Interviewer: The target is an ABM domain-containing protein from Actinomycetes, possibly just one domain of it.

Its sequence is: MSPVIVVATISPKPGEEAAVRDAVLAAIPQVHAEPGCGKYALHEATGDSTDLVMIERWESMEALAAHGKAPALAELGKAIGNLLAAPLDVKTFTAVPAGDDDKGAV

The starting minibinder, 68 residues long, is: SESVEDAKAELQFYAAMNQAILKALREQAENNGDESLAKEYREFLKSYRDEVNKALKELEEEEEEEED

Folding the sequences together gives this model.
């Protein structure tokens, strides 16, 4: 099974930035408990953008698919779906390993 | 209205993630040259999009009834 990397961009409506960030942060412990979650880490954009980026590693595509059906994501959608200026931008990747095992793959 | 609007937003949030997953499965099959599997994922992705759009339309119809 190959790990899957996800980069999900979350774009809050003006004025909703803190509420979105706090709700996403609150969801993290439950996502970390999901089978096959290797990484689920929230990032803020540098500069003027208020976008948040979740960088994720799932053990397999099957683990990622299960995450898509899991209660944490459904609960997050209920909490913040109406607070977003645009739909989630979700992109998936697989590693192209190189060099140091730690440094050359997420 | 707020309840229906929240349901639509929740569905759209959930659908965005799951459509991206299905696209990734299709692309992986295409890159691997597994044309039979790629076709299956293309059809499933289309079916999923249709079901999401149908559900959104049904919620919009409920919203109109509640607002009136």

Where do they meet?

Designer: The site is a largely nonpolar patch formed by helices, a loop and a strand. Every structure and outcome here is computed, with no experimental confirmation.

The binder's first helix lies along the patch. At one end, its Asp6 hydrogen-bonds to target Asn82. In the middle, its Phe13 nestles among target residues including Leu73, Leu76, Ile80, Leu84 and Leu88. At the other end, its Ala24 and Leu25 meet target Met61.

Interviewer: What's the verdict on Glu5→Lys in the binder?

Designer: Neutral, with predicted binding about unchanged. Glu5, early in the first helix, only grazes target Asn82, and lysine finds no lasting partner, so the charge here seems to matter little. Binder Tyr14 also loses touch with target Leu73. The starting design remains the running best.

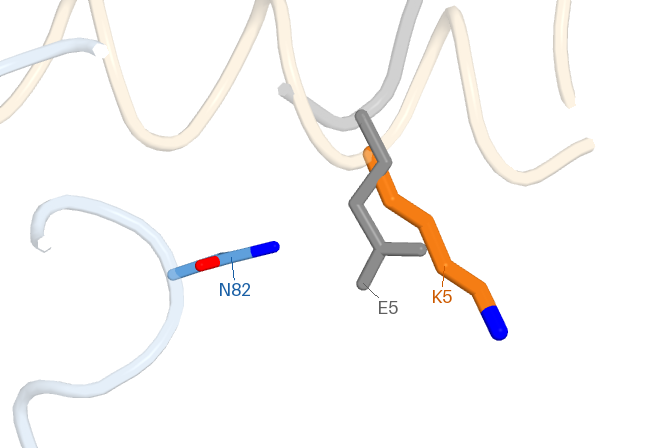
Glu5→Lys beside target Asn82, with the old side chain gray, the new one orange and the target blue. Dashes in these pictures mark polar contacts in a single prediction; only those that persist from model to model count as bonds in the text.

Interviewer: Does the variant with Glu5→Lys, Ala9→Lys, Ala20→Gly and Ile21→Val weaken or strengthen the association?

Designer: It weakens it greatly in the prediction, leaving no reliable placement. Ala9 normally sits against target Gly81 and Asn82, Ala20 against target Val90, and Ile21 against target Leu64 and Ala65. Lysine may crowd position 9, while glycine and valine remove nonpolar surface and suit a helix less well.

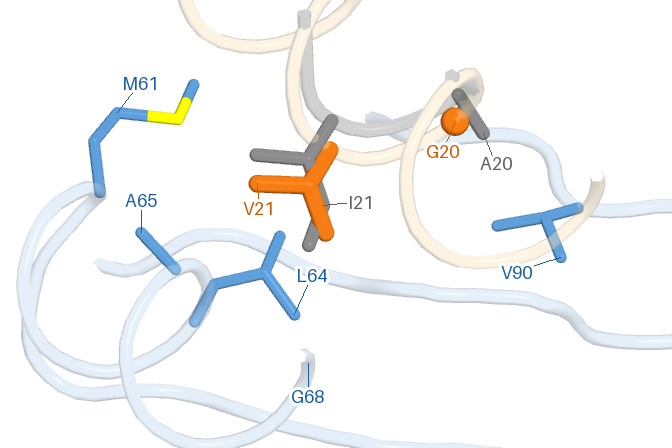
Ile21→Val and Ala20→Gly, with target Leu64, Ala65 and Val90.

Interviewer: Would Glu5→Leu, Asn18→Ile and Ile21→Leu leave it binding any differently from the running best?

Designer: Yes, far more weakly, as modelled, and its position becomes uncertain. Asn18 hydrogen-bonds to the backbone of target Gly68, which isoleucine's side chain cannot do. Leucine at 21 also branches differently and might fit target Leu64 and Ala65 less well. These effects can't be separated.

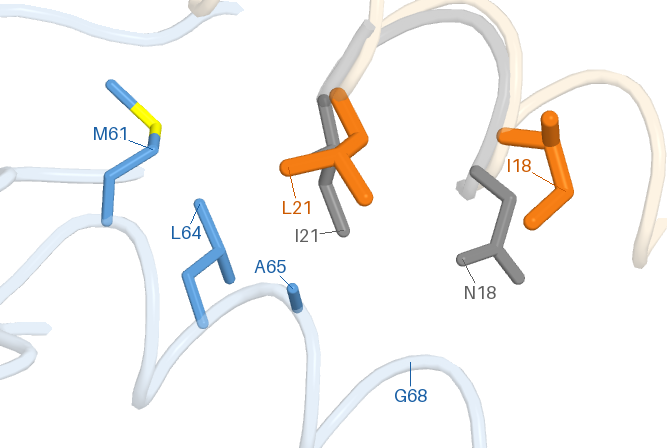
Ile21→Leu and Asn18→Ile, with target Leu64, Ala65 and Gly68.

Interviewer: What's the verdict on Tyr14→Phe, Leu25→Ile and Ser47→Asp?

Designer: Favourable: predicted binding improves, and this becomes the running best. Position 14 sheds a hydroxyl but still rests on target Leu73 and Ala74, nonpolar neighbours that may prefer phenylalanine. Ile25 keeps the contact with target Met61. Position 47, in the second helix, has no stable partner before or after, and binder Phe13 loses target Gly81. The contacts don't reveal which replacement helps.

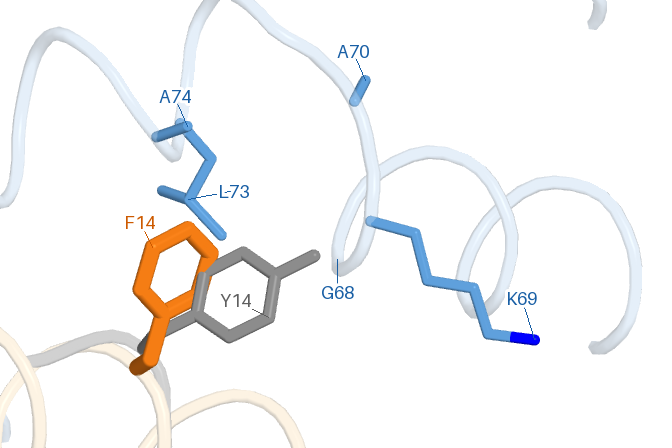
Tyr14→Phe, with target Lys69, Leu73 and Ala74.

Interviewer: Do Asp6→Asn, Ala16→His and Arg49→Glu together weaken or strengthen the association?

Designer: They weaken it, by the prediction, and are dropped. Asn6 preserves the hydrogen bond to target Asn82, and neither residue at 49 engages the target. Position 16, in the first helix, trades target Leu88 for Pro87, so histidine may be too bulky to sit where alanine does.

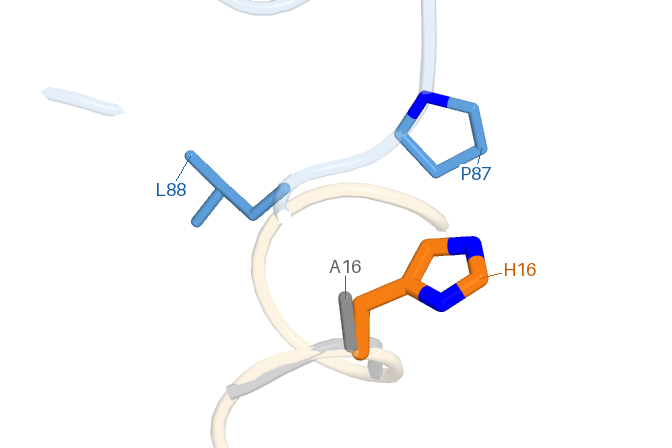
Ala16→His, with target Pro87 and Leu88.

Interviewer: Would Glu10→Gln, Ala20→Met, Ala24→Ser and Ile25→Tyr change how it binds?

Designer: Yes, it is expected to bind much more weakly, with no dependable arrangement. In the running best, Glu10 leans on target Lys78, Ala20 on target Val90, and Ala24 and Ile25 on target Met61. Larger side chains at 20 and 25 could push the helix away, though the lost charge or added hydroxyl may contribute.

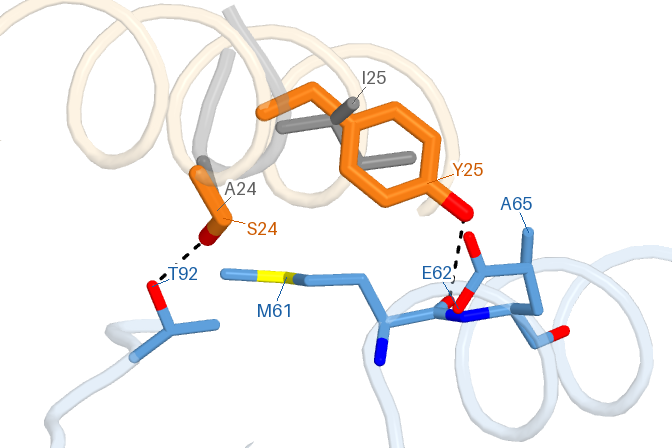
Ile25→Tyr and Ala24→Ser, with target Met61 and Thr92.

Interviewer: What's the verdict on Glu40→Leu?

Designer: Neutral. Computed binding is essentially unchanged, so the running best stands. In this design, neither glutamate nor leucine at this second-helix position makes sustained contact with the target.

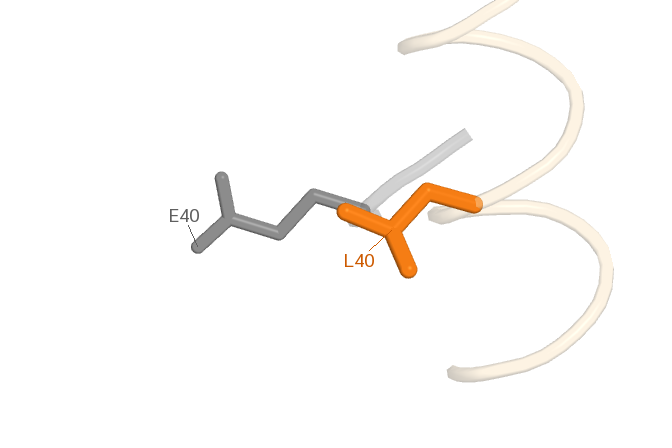
Glu40→Leu, with no target residue near enough to draw.

Interviewer: Does the Ala20→Trp, Ile25→Trp and Gln28→Met variant weaken or strengthen the association?

Designer: It sharply weakens the predicted association, and no convincing complex emerges. Ala20 lies against target Val90, while Ile25 and Gln28 share target Met61. Two tryptophans probably need more room than this face of the helix has.

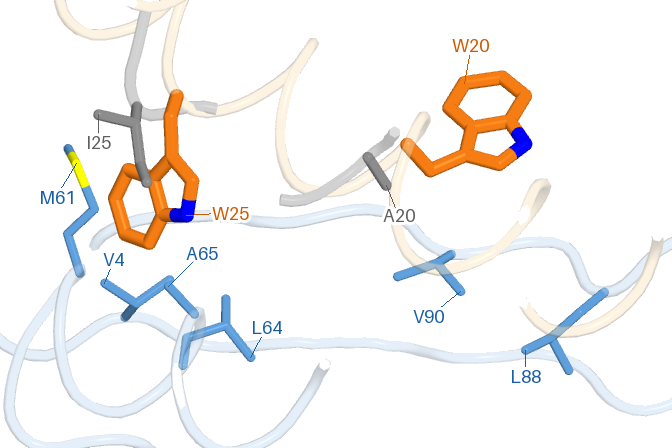
Ala20→Trp and Ile25→Trp, with target Met61, Leu64 and Val90.

Interviewer: Would Glu5→Ala, Asp6→Asn, Ala9→Gly and Asn32→Glu leave it binding any differently?

Designer: Yes, more strongly in the prediction, and all four carry forward. Ala5 still brushes target Asn82, Asn6 keeps the hydrogen bond to it, and position 32 stays unengaged. Gly9 touches target Gly81 and Asn82 more lightly than alanine does, while binder Phe13 gains target Gly81 and loses Leu84. Removing a methyl group may let the helix settle differently, but no single replacement can be credited.

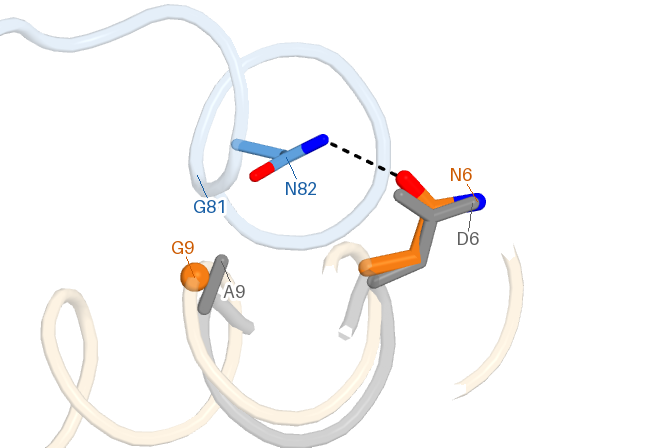
Ala9→Gly and Asp6→Asn, with target Gly81 and Asn82.

Interviewer: What's the verdict on Asn6→Ser, Glu10→Asp, Ala16→Ile and Ala20→Phe?

Designer: Unfavourable, with far weaker predicted binding and no trustworthy placement. The shorter side chains at 6 and 10 may fail to reach target Asn82 and Lys78. Meanwhile, those at 16 and 20 add bulk where alanines already touch target Leu88 and Val90. Either problem could be responsible.

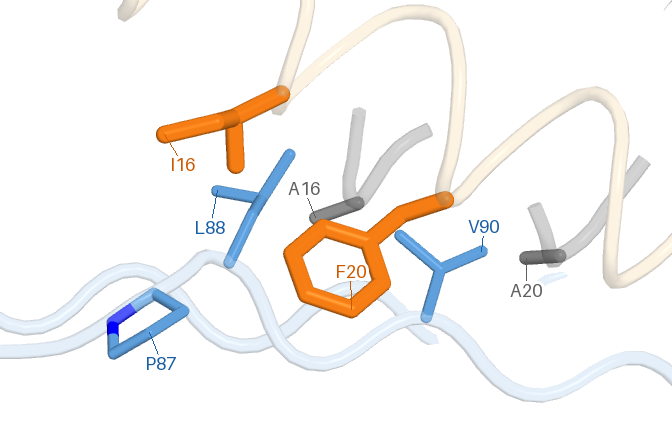
Ala20→Phe and Ala16→Ile, with target Pro87, Leu88 and Val90.

Interviewer: Do Ala5→Thr, Phe13→Gln, Ala24→Ser and Gln28→Trp weaken or strengthen the association?

Designer: They weaken it severely, as computed, leaving the new contacts unknown. Phe13 fills the target's leucine-rich pocket, where a polar glutamine would probably give up water without finding good hydrogen bonds. The replacements at 24 and 28 could also disturb the packing around target Met61.

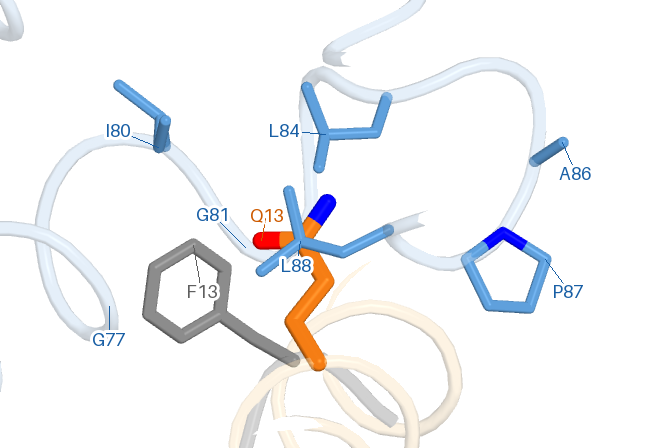
Phe13→Gln overlaid on the earlier design's pose, with target Ile80, Leu84 and Leu88.

Interviewer: Would Ser36→Arg make any difference to binding?

Designer: No, essentially none is predicted, and it isn't kept. Neither serine nor the longer, positive arginine holds on to the target from this spot in the second helix.

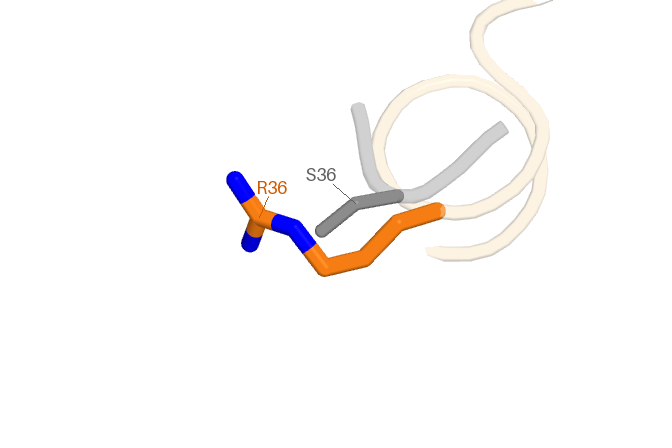
Ser36→Arg, with no target residue within drawing range.

Interviewer: What's the verdict on Gly9→Leu, Phe13→Met, Met17→Ala and Ile25→Val?

Designer: Unfavourable: modelled binding is much weaker, with no well-defined position. Leucine adds bulk beside target Gly81 and Asn82. The other replacements take away the ring in the pocket, the long side chain spanning target Leu73 and Val90, and a carbon next to target Met61. Crowding at one spot and gaps at others are plausible causes.

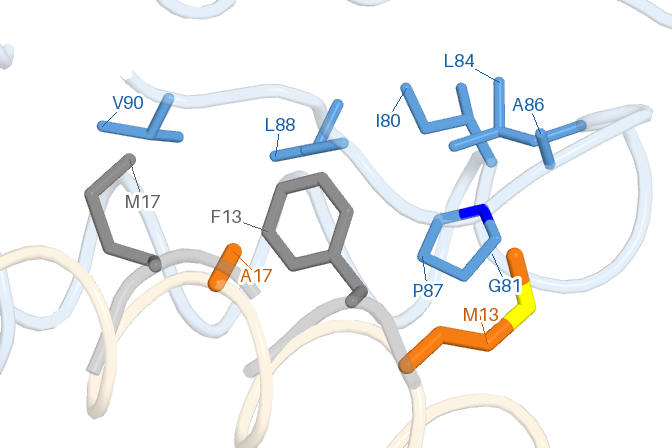
Phe13→Met and Met17→Ala, with target Ile80, Leu88 and Val90.

Interviewer: Does the variant with Phe13→Tyr, Asn18→Leu, Ala20→Gln and Ala24→Arg weaken or strengthen the association?

Designer: It weakens it greatly in the prediction, and the binder can't be placed reliably. Tyrosine brings a hydroxyl to the nonpolar pocket, while glutamine and arginine put long polar groups where alanines meet target Val90, Met61 and Thr92. Any of these could hurt. Asn18 only skims target Gly68 in the running best, so its part is less clear.

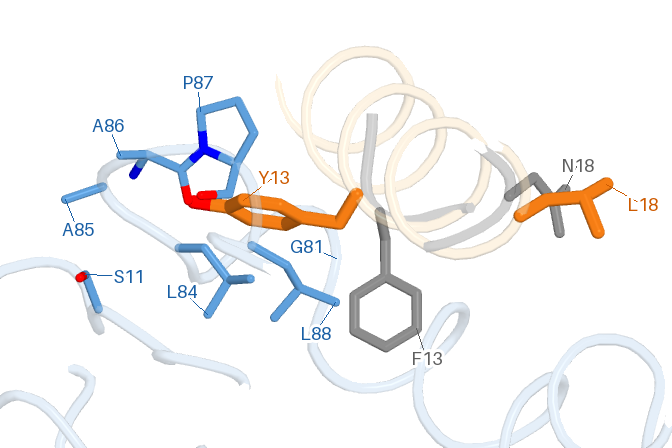
Phe13→Tyr and Asn18→Leu overlaid on the earlier design's pose, with target Gly81, Leu84 and Leu88.

Interviewer: Would Glu40→Leu, made on the current running best, leave it binding any differently?

Designer: Yes, far more strongly, as predicted, making this the new running best. Where glutamate has no lasting partner, Leu40 lies against target Met61, Glu62 and Ala65. Leucine plausibly covers nonpolar surface while removing a negative charge near target Glu62. Elsewhere, binder Gln12 reaches target Pro87, Phe13 regains target Leu84, and Asn18 hydrogen-bonds to the target's Gly68 backbone, although Phe14 leaves target Leu73 and Ala74.

The same replacement is neutral without the changes at 5, 6, 9 and 32, so its benefit appears to depend on that background.

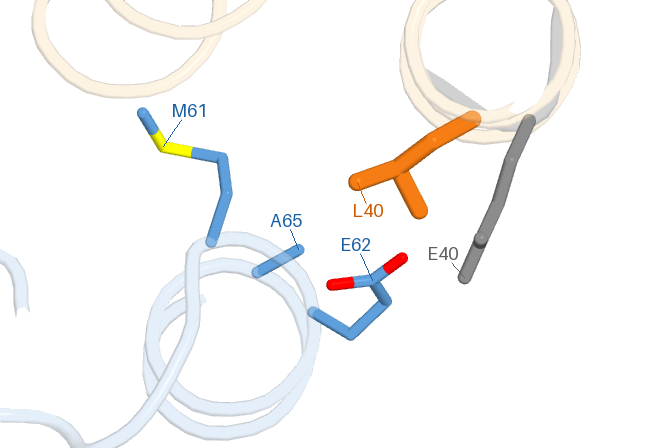
Glu40→Leu, with the old binder overlaid on the new pose beside target Met61, Glu62 and Ala65.

Interviewer: What's the verdict on Leu56→Glu?

Designer: Unfavourable, with weaker computed binding, so leucine stays. Neither residue has a stable target contact, yet binder Leu37 and Leu40 lose target Met61, and Gln12 loses target Pro87. The effect looks indirect: Leu56, in the second helix, may help hold the two helices together.

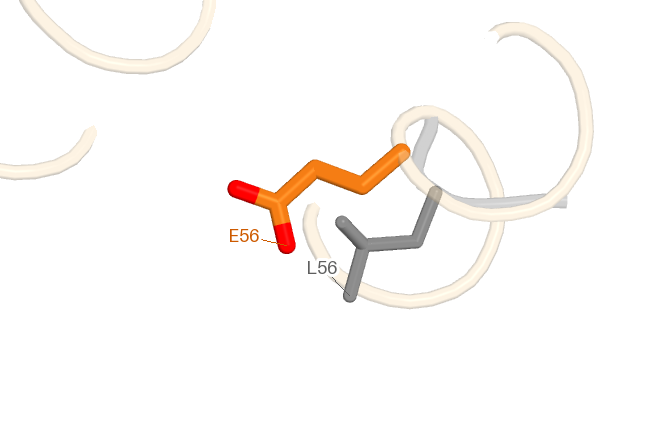
Leu56→Glu, with the old binder overlaid on the new pose and no target residue near enough to show.

Interviewer: Do Ala16→His, Lys23→Glu and Asp34→Ser weaken or strengthen the association?

Designer: They are predicted to weaken it greatly and aren't kept. Histidine again exchanges target Leu88 for Pro87, while helix position 23 and loop position 34 remain unengaged. Binder Phe14 gains target Gly68, but Gln12 loses target Pro87, and Leu37 and Leu40 lose target Met61. Both His16 variants fare worse, which casts suspicion on histidine without isolating it.

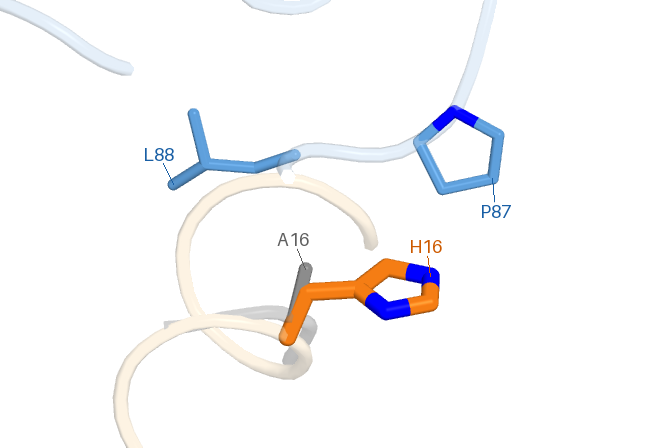
Ala16→His beside target Pro87 and Leu88.

Interviewer: Would Glu66→Asp leave it binding any differently from the running best?

Designer: No, essentially no differently, as modelled, so glutamate stays. The replacement shortens a side chain near the end of the second helix but preserves its charge, and neither version engages the target.

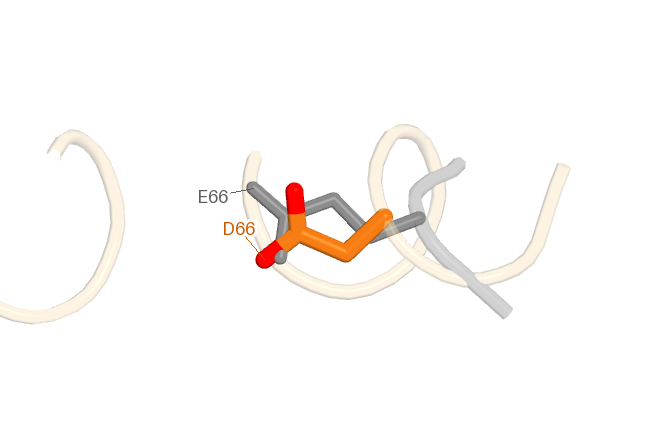
Glu66→Asp, with no target residue close enough to appear.

Interviewer: Which design is best overall?

Designer: The one carrying Glu5→Ala, Asp6→Asn, Ala9→Gly, Tyr14→Phe, Leu25→Ile, Asn32→Glu, Glu40→Leu and Ser47→Asp. Its predicted binding is far better than the starting design's, and its interface is modelled with confidence.

Its sequence is: SESVANAKGELQFFAAMNQAILKAIREQAENEGDESLAKLYREFLKDYRDEVNKALKELEEEEEEEED

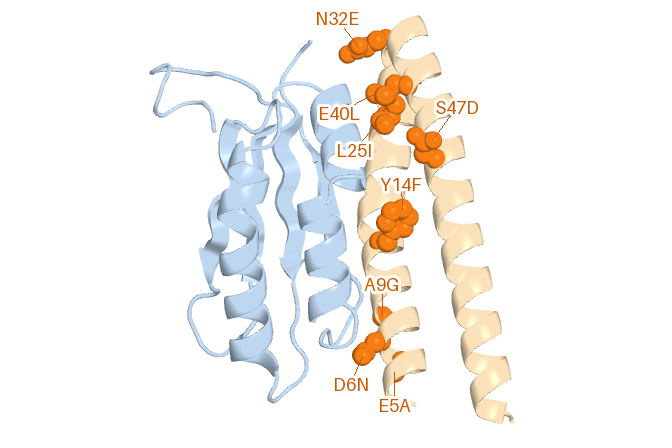
The whole final complex, with the target pale blue, the binder pale orange and side chains that differ from the start as orange spheres.

Interviewer: What does this target want from a binder?

Designer: The predictions favour a first helix that mixes large and small nonpolar side chains. Phe13 fills the target's leucine-rich pocket, Met17 spans target Leu73 and Val90, Ile21 meets target Leu64 and Ala65, and Ile25 meets target Met61. Alanines at 16, 20 and 24 and a small residue at 9 appear to let the helix lie close. Asn6 and Asn18 supply hydrogen bonds to target Asn82 and the Gly68 backbone.

They also favour support from the second helix: Leu37 and Leu40 against target Met61, Phe44 against target Ala65 and Lys69, and Asp47 in a salt bridge with that lysine. Leu40 is the only gain traced to a single replacement, and it appears in just one of two backgrounds.

The predictions argue against glutamate at binder position 56, despite its lack of direct contact. More tentatively, because these replacements come in groups, they argue against replacing Phe13, enlarging the small interface residues, trimming Met17 or Ile21, making position 18 nonpolar, or putting an aromatic ring at 25.